Binder mutations against an MspA family porin

The target is an MspA family porin from Mycobacteriales. The binding site lies across several beta strands and nearby loops, which present a mixture of hydrophobic, polar and charged side chains.

Target sequence: MTDSSGRTSTTRTALATIGVTVAAASALGISPPASARADTTVSLPGGQRTENGYTIKRSSERAVISPALNANGTGRTAWVSGTVSATAPKGVAAELEVGYLVGCQVDISGIEGSLGGKLTLDSSALSAGLSIPLKAGEVKYSRVTDIDLVNGRGGIRYASQGLEITGCGGYAQARSVTKVETDEGAHRYVGWLYGRPFSLG

The starting design is a helical minibinder of 83 residues: QSRAGATIADLSLLEQFFAIIARDPEIRERMIRAKASGDPALRNLVDVYDIVLEILNDPETLALWADDEGLTPEDFRALFEPQ

Computed backbone of the complex, before any changes:
Amino acid sequence: MTDSSGRTSTTRTALATIGVTVAAASALGISPPASARADTTVSLPGGQRTENGYTIKRSSERAVISPALNANGTGRTAWVSGTVSATAPKGVAAELEVGYLVGCQVDISGIEGSLGGKLTLDSSALSAGLSIPLKAGEVKYSRVTDIDLVNGRGGIRYASQGLEITGCGGYAQARSVTKVETDEGAHRYVGWLYGRPFSLG
Amino acid sequence: QSRAGATIADLSLLEQFFAIIARDPEIRERMIRAKASGDPALRNLVDVYDIVLEILNDPETLALWADDEGLTPEDFRALFEPQ
Repeated sequence: MTDSSGRTSTTRTALATIGVTVAAASALGISPPASARADTTVSLPGGQRTENGYTIKRSSERAVISPALNANGTGRTAWVSGTVSATAPKGVAAELEVGYLVGCQVDISGIEGSLGGKLTLDSSALSAGLSIPLKAGEVKYSRVTDIDLVNGRGGIRYASQGLEITGCGGYAQARSVTKVETDEGAHRYVGWLYGRPFSLG
Repeated sequence: QSRAGATIADLSLLEQFFAIIARDPEIRERMIRAKASGDPALRNLVDVYDIVLEILNDPETLALWADDEGLTPEDFRALFEPQ
């Protein structure tokens, strides 16, 4: 009876299923058109932050910045790649998210040094927030992806994810943001790890 | 070089927006209402506001952003204070 019918090999099934608990975001990057030759590649430093039993790490971050393809030159495109990971205390349900802050200056005269914020954040700009960008001097957060931590651990590797911003008459800048946030209110934690700023042109 | 007295216009672009949001009570009130609404269409705006709150409320985060600007934490924070 030691018969190999135990070959049902239940061990195989268990091993295979356990090994793929990391829900990798399937966001495949799309390469920019091959004809553009003004692309700039920026390698960005890694980092980590540890607090209250949580750890957030970032590595292998880079961006490929392409010139605008629209006629008036106000667009900016970047293709971002990187690896982020996190750990959380035992038994804590939490989410790991990676995204990018992107800021754009539309009109330098509208944000002079004495600007009190009225031109860029008036009530009509906030009302239009349902329709997306603030007016001159826009900033937005562009989410790449997110996952739930499994057994207090998780990682995201993203490649060639597109960042686009339009309506930039002036300087544009971005930086990565990695967030860990708990699912439940009783032990709320929100932690952030910020990347180094880089220019979009 | 902080002796010249930094202004909002001296900050990098992202920090300029954050300081403007932080200093204007009307804008902050609108952000708070947007967050409380739970409206998915406002999620991007709420995410930006959460980062502003982190800068205001976490000394380590504030120090990180100040260092990127070449400012002391005190000089940087002063640019975020309401008028």

All structures and outcomes here are computed predictions, and none has been checked by experiment. Each design is made from, and compared with, the incumbent, meaning the best design so far. Mutations always refer to the binder.

1. Q: Binder Thr7 has no steady target contact, Asn44 lies against target Lys140 and hydrogen-bonds to the Tyr141 backbone, and binder Glu60 pairs with target Arg49 near Glu51. How do T7Y, N44Y and E60Q fare together? A: The design comes out behind the start in the prediction, with no reliable pose. Losing the hydrogen bond or the salt bridge could be responsible.

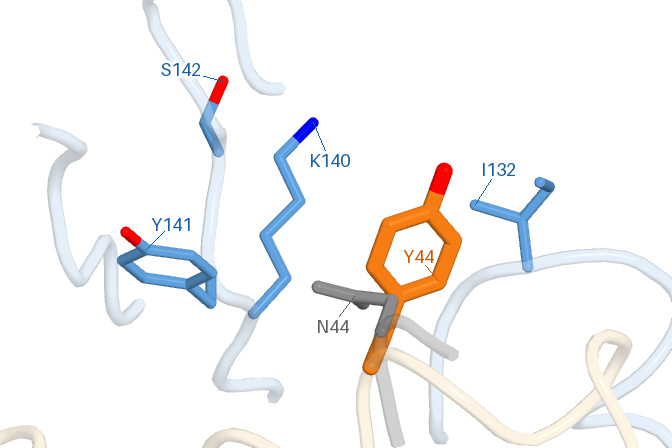
N44Y overlaid on the earlier pose, with the old side chain gray, the new one orange, and target Ile132, Lys140, Tyr141 and Ser142 blue. Throughout, dashed lines are the polar contacts of just the one model drawn; the text goes by what most predictions agree on, which may be fewer bonds.

2. Q: Asp39, in a binder loop, makes no lasting contact with the target. What does D39M do? A: In the prediction it comes out behind. The binder cannot be placed with confidence, and the contacts do not explain why.

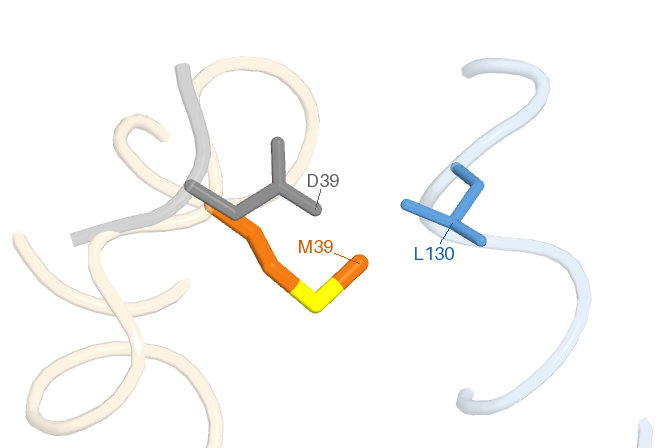
D39M overlaid on the earlier pose, with target Leu130.

3. Q: Binder Ala9 has no steady partner, while Glu54, in helix 4, forms a salt bridge with target Arg49 and rests on Trp192. What follows from A9E with E54S? A: This design comes out far ahead in the prediction and becomes the incumbent. Ser54 stays against target Trp192 and hydrogen-bonds to Tyr194, while binder Glu9 gains no contact. A small hydroxyl side chain may suit this aromatic patch, although neither mutation is tested alone.

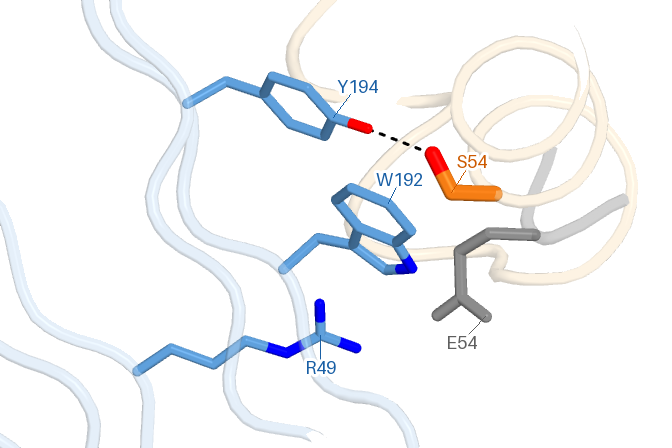
E54S with target Arg49, Trp192 and Tyr194.

4. Q: Trp65, in binder helix 5, covers target Leu101, Arg175 and Tyr194. How does W65S compare? A: It comes out behind in the prediction. Ser65 only grazes Tyr194, the binder shifts, and its Glu60 loses the salt bridge to target Arg49. Serine is probably too small to replace the broad indole ring.

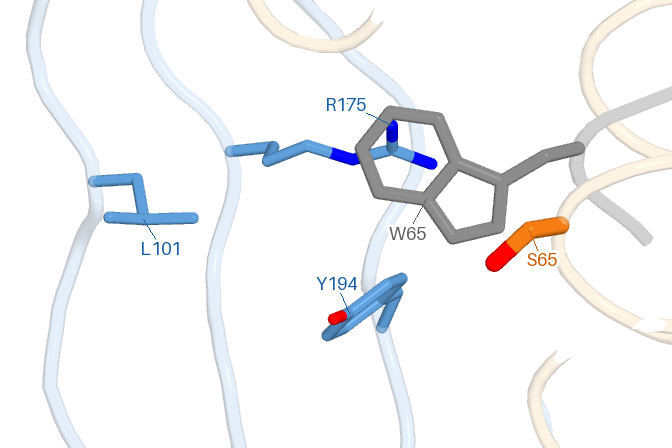
W65S with target Leu101, Arg175 and Tyr194.

5. Q: Asn44, in binder helix 4, meets target Lys140 and the Tyr141 backbone. What happens with N44W alone? A: The design comes out far behind in the prediction and lacks a dependable pose. Like tyrosine in design 1, tryptophan may be too bulky where a compact amide hydrogen-bonds to the strand.

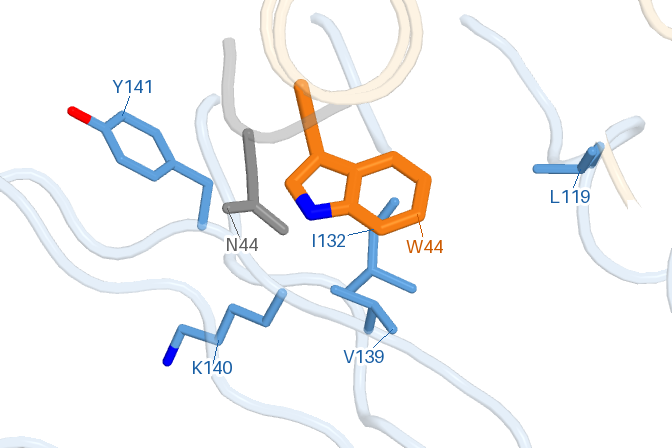
N44W with target Val139, Lys140 and Tyr141.

6. Q: Phe18, in binder helix 2, touches target Leu101 and Val139. Where does F18L land? A: It comes out far ahead in the prediction and is carried forward. Leu18 keeps only Leu101, and the binder shifts, shedding some contacts elsewhere. The smaller hydrophobic side chain may let the helix settle better, but the contacts alone do not explain the gain.

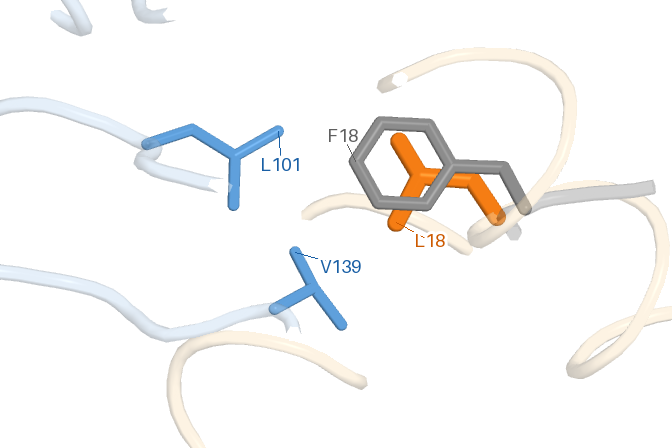
F18L with target Leu101 and Val139.

7. Q: Neighbouring binder Phe17 nestles against target Gly103, Cys104, Gly137, Glu138 and Val139. What is the effect of F17Y? A: In the prediction, the design comes out far behind, and no trustworthy pose emerges. Glycines let a ring approach the backbone closely, so there may be no room for an added hydroxyl.

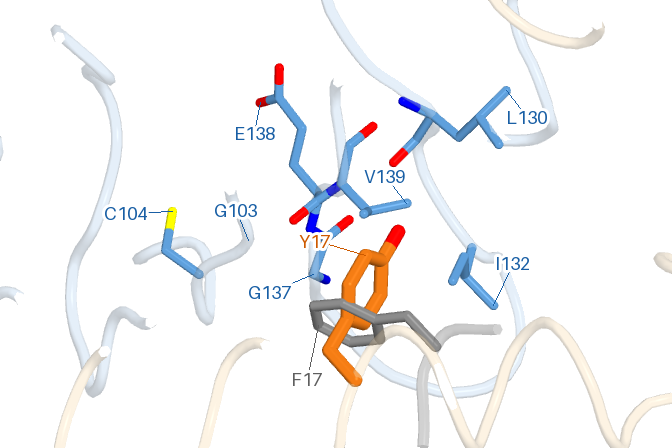
F17Y overlaid on the earlier pose, with target Gly103, Cys104, Gly137 and Val139.

8. Q: Binder Leu14 sits on target Leu101, Val102 and Gln173 through Arg175. Binder Leu45 touches target Leu130, and binder Asp68 pairs with target Arg175 and Arg196. How do L14V, L45T and D68A fare? A: Together they come out far behind in the prediction, leaving the pose uncertain. Shorter side chains and lost salt bridges could both contribute.

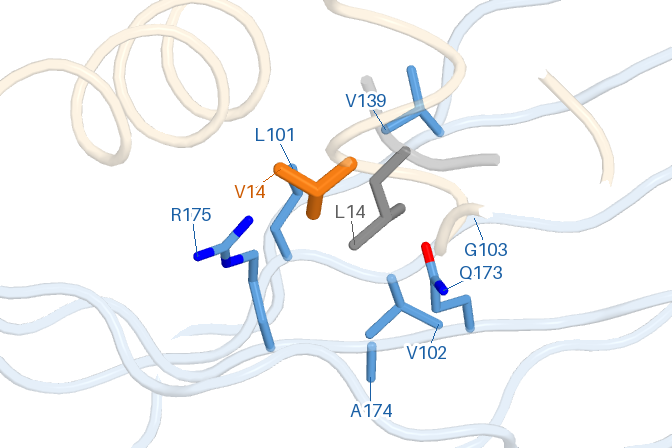
L14V overlaid on the earlier pose, with target Leu101, Val102, Gln173 and Arg175.

9. Q: Binder Glu9 has no steady contact, Glu15 pairs with target Arg175, and binder Met31 brushes target Leu130. What do E9A, E15S and M31Y bring? A: The design comes out ahead in the prediction and takes over as incumbent, with position 9 back to alanine. None of the new residues holds a target contact, but the binder shifts: its Phe17 reaches target Leu119, and its Ile21 and Ile27 reach target Leu121. This hydrophobic packing may outweigh the lost salt bridge, though no single mutation can be credited.

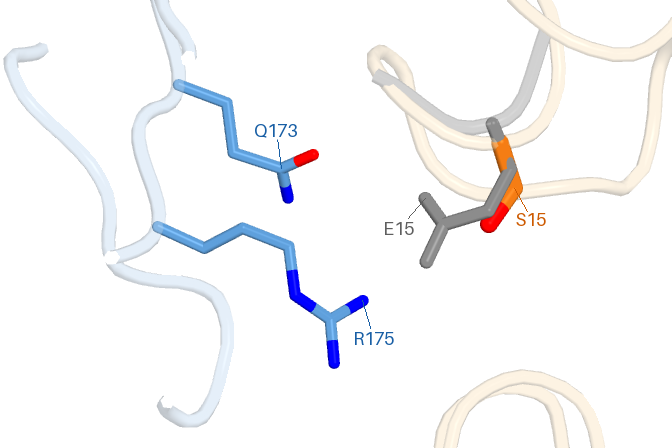
E15S with target Gln173 and Arg175.

10. Q: Binder Ser12 skims target Gln173, and binder Leu64 leans on target Tyr194. What about S12T with L64D? A: The design comes out about level in the prediction, so the incumbent stays. Thr12 still skims Gln173, while Asp64 forms a salt bridge with target Arg175, perhaps offsetting the lost packing.

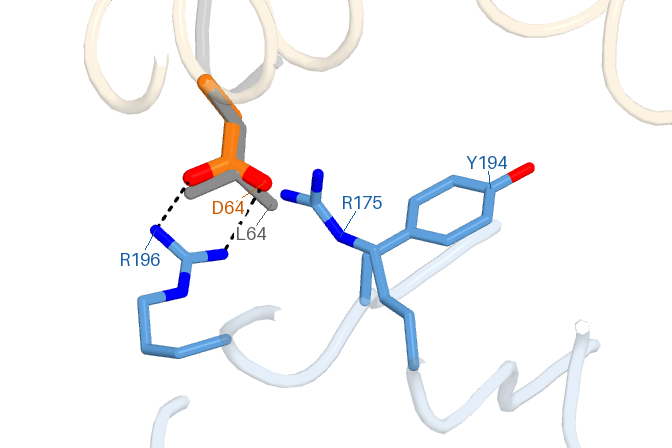
L64D with target Arg175, Tyr194 and Arg196.

11. Q: Binder Leu13 spans target Gly103 through Gln105 and Tyr171 through Gln173. Binder Leu64 touches target Tyr194, and binder Asp67 pairs with target Arg196. How do L13V, L64G and D67N compare? A: They come out roughly even in the prediction and are not kept. Val13 retains much of the packing, and its backbone hydrogen-bonds to Gln173, while Gly64 and Asn67 lose touch with the target. Those helix 5 contacts seem dispensable, unless gains elsewhere mask their loss.

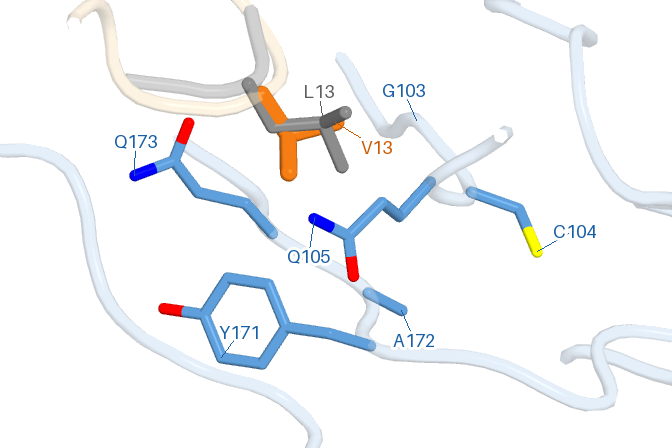
L13V with target Gly103, Gln105, Tyr171 and Gln173.

12. Q: Binder Leu13 and Leu14 lie across the target strands around Gly103 and Gln173, while binder Ala41 just reaches target Ser123 and Ser124. What results from L13W, L14T and A41T? A: This combination comes out behind in the prediction. Trp13 loses target Gly103, Cys104 and Ala172, and Thr14 loses target Val102, Ala174 and Arg175. New hydrogen bonds, from Thr14 to Gln173 and between the Thr41 and Ser123 backbones, apparently cannot replace that packing.

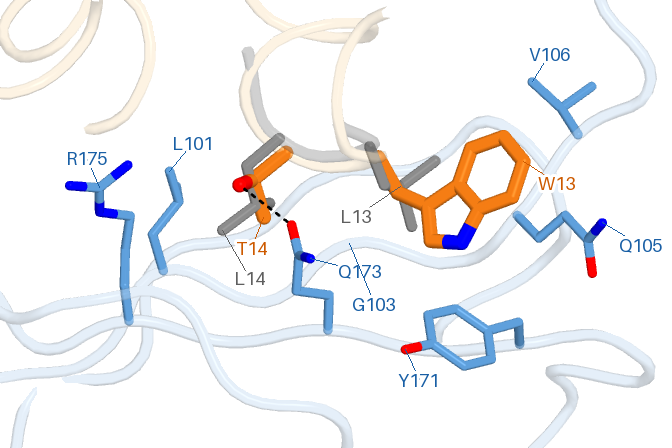
L14T and L13W with target Leu101, Gln105, Tyr171 and Gln173.

13. Q: Leu45, in binder helix 4, now rests against Leu121 in a target loop. How does L45N fare? A: It comes out far behind in the prediction, with no convincing placement. A polar amide probably suits this hydrophobic contact poorly.

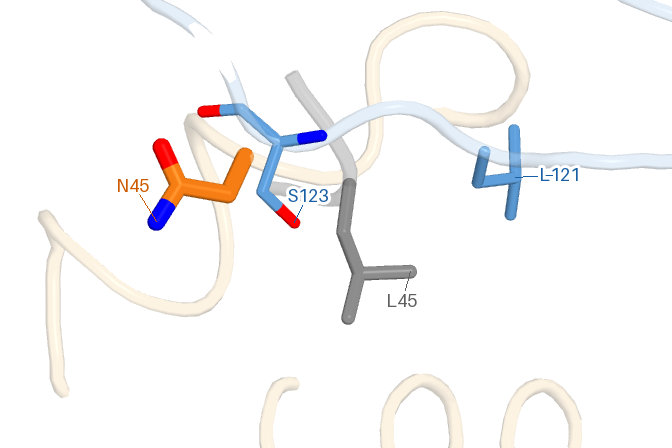
L45N overlaid on the earlier pose, with target Leu121 and Ser123.

14. Q: Binder Leu13, Leu18 and Leu45 touch the target's Gly103 patch, Leu101 and Leu121, respectively. What do L13H, L18F and L45F do? A: In the prediction they come out far behind. His13 keeps only target Gln105, Phe18 still meets Leu101, and Phe45 has no steady partner. The binder shifts, pulling its Phe17 off target Gly103 and Cys104. Rings may fit these sites less well than leucine, as design 6 suggests for position 18.

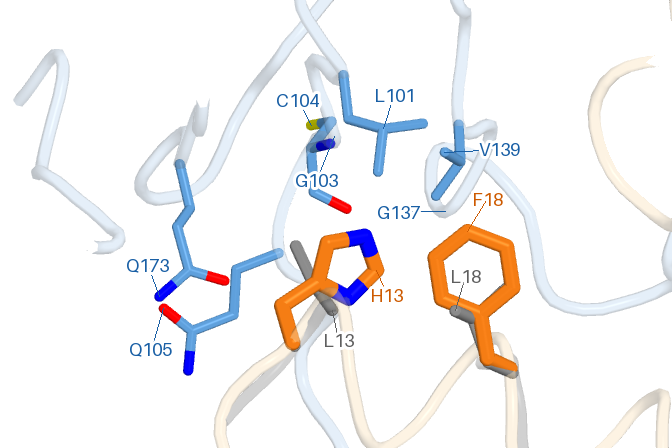
L13H and L18F, with the old binder overlaid on the new pose, beside target Leu101, Gly103 and Gln105.

15. Q: Binder Ala4 has no steady contact, Leu14 packs around target Leu101 and hydrogen-bonds through its backbone to Gln173, and binder Phe17 covers the target's glycine patch. Where do A4S, L14P and F17Q land? A: The design comes out behind in the prediction. Pro14, lacking a backbone NH, loses that bond and some packing. Gln17 hydrogen-bonds to the target Cys104 backbone but packs only against Gly137 and Val139. Reduced hydrophobic coverage at either position is a plausible cause.

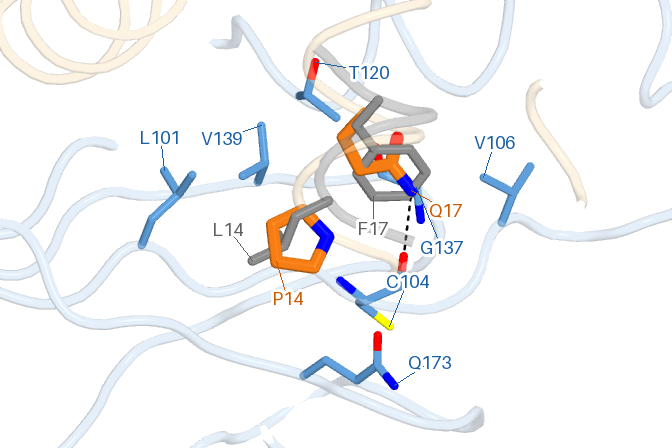
F17Q and L14P with target Leu101, Cys104, Gly137, Val139 and Gln173.

The best overall is design 9, which carries E15S, F18L, M31Y and E54S and comes out far ahead of the start in the prediction, with a confidently modelled interface.

Final sequence: QSRAGATIADLSLLSQFLAIIARDPEIRERYIRAKASGDPALRNLVDVYDIVLSILNDPETLALWADDEGLTPEDFRALFEPQ

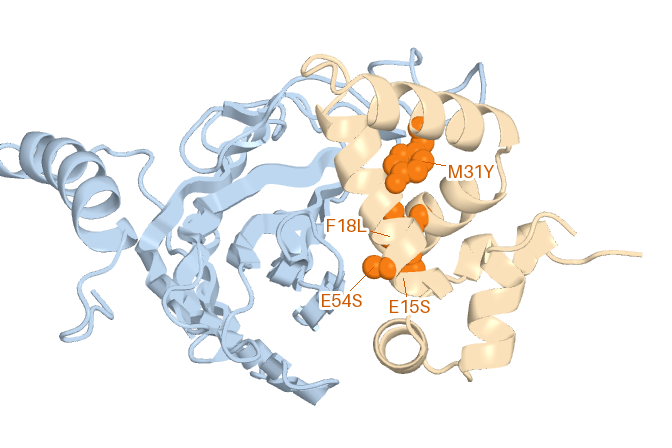
The final complex, with the target pale blue, the binder pale orange, and side chains that differ from the start as orange spheres.

Against this target, the predictions favor a hydrophobic face on binder helix 2: leucine or perhaps valine at 13, leucine at 14, phenylalanine at 17, and leucine rather than phenylalanine at 18. In helix 4 they favor Asn44 to hydrogen-bond to the target backbone, Leu45 against target Leu121, and probably a small Ser54 beside target Trp192 and Tyr194. In helix 5, Trp65 supplies a broad ring over target Arg175 and Tyr194, while binder positions 64 and 67 appear more tolerant. The predictions argue against large aromatics at 44, tyrosine at 17, and exchanging the hydrophobic side chains at 45 and 65, and probably 14, for small polar ones.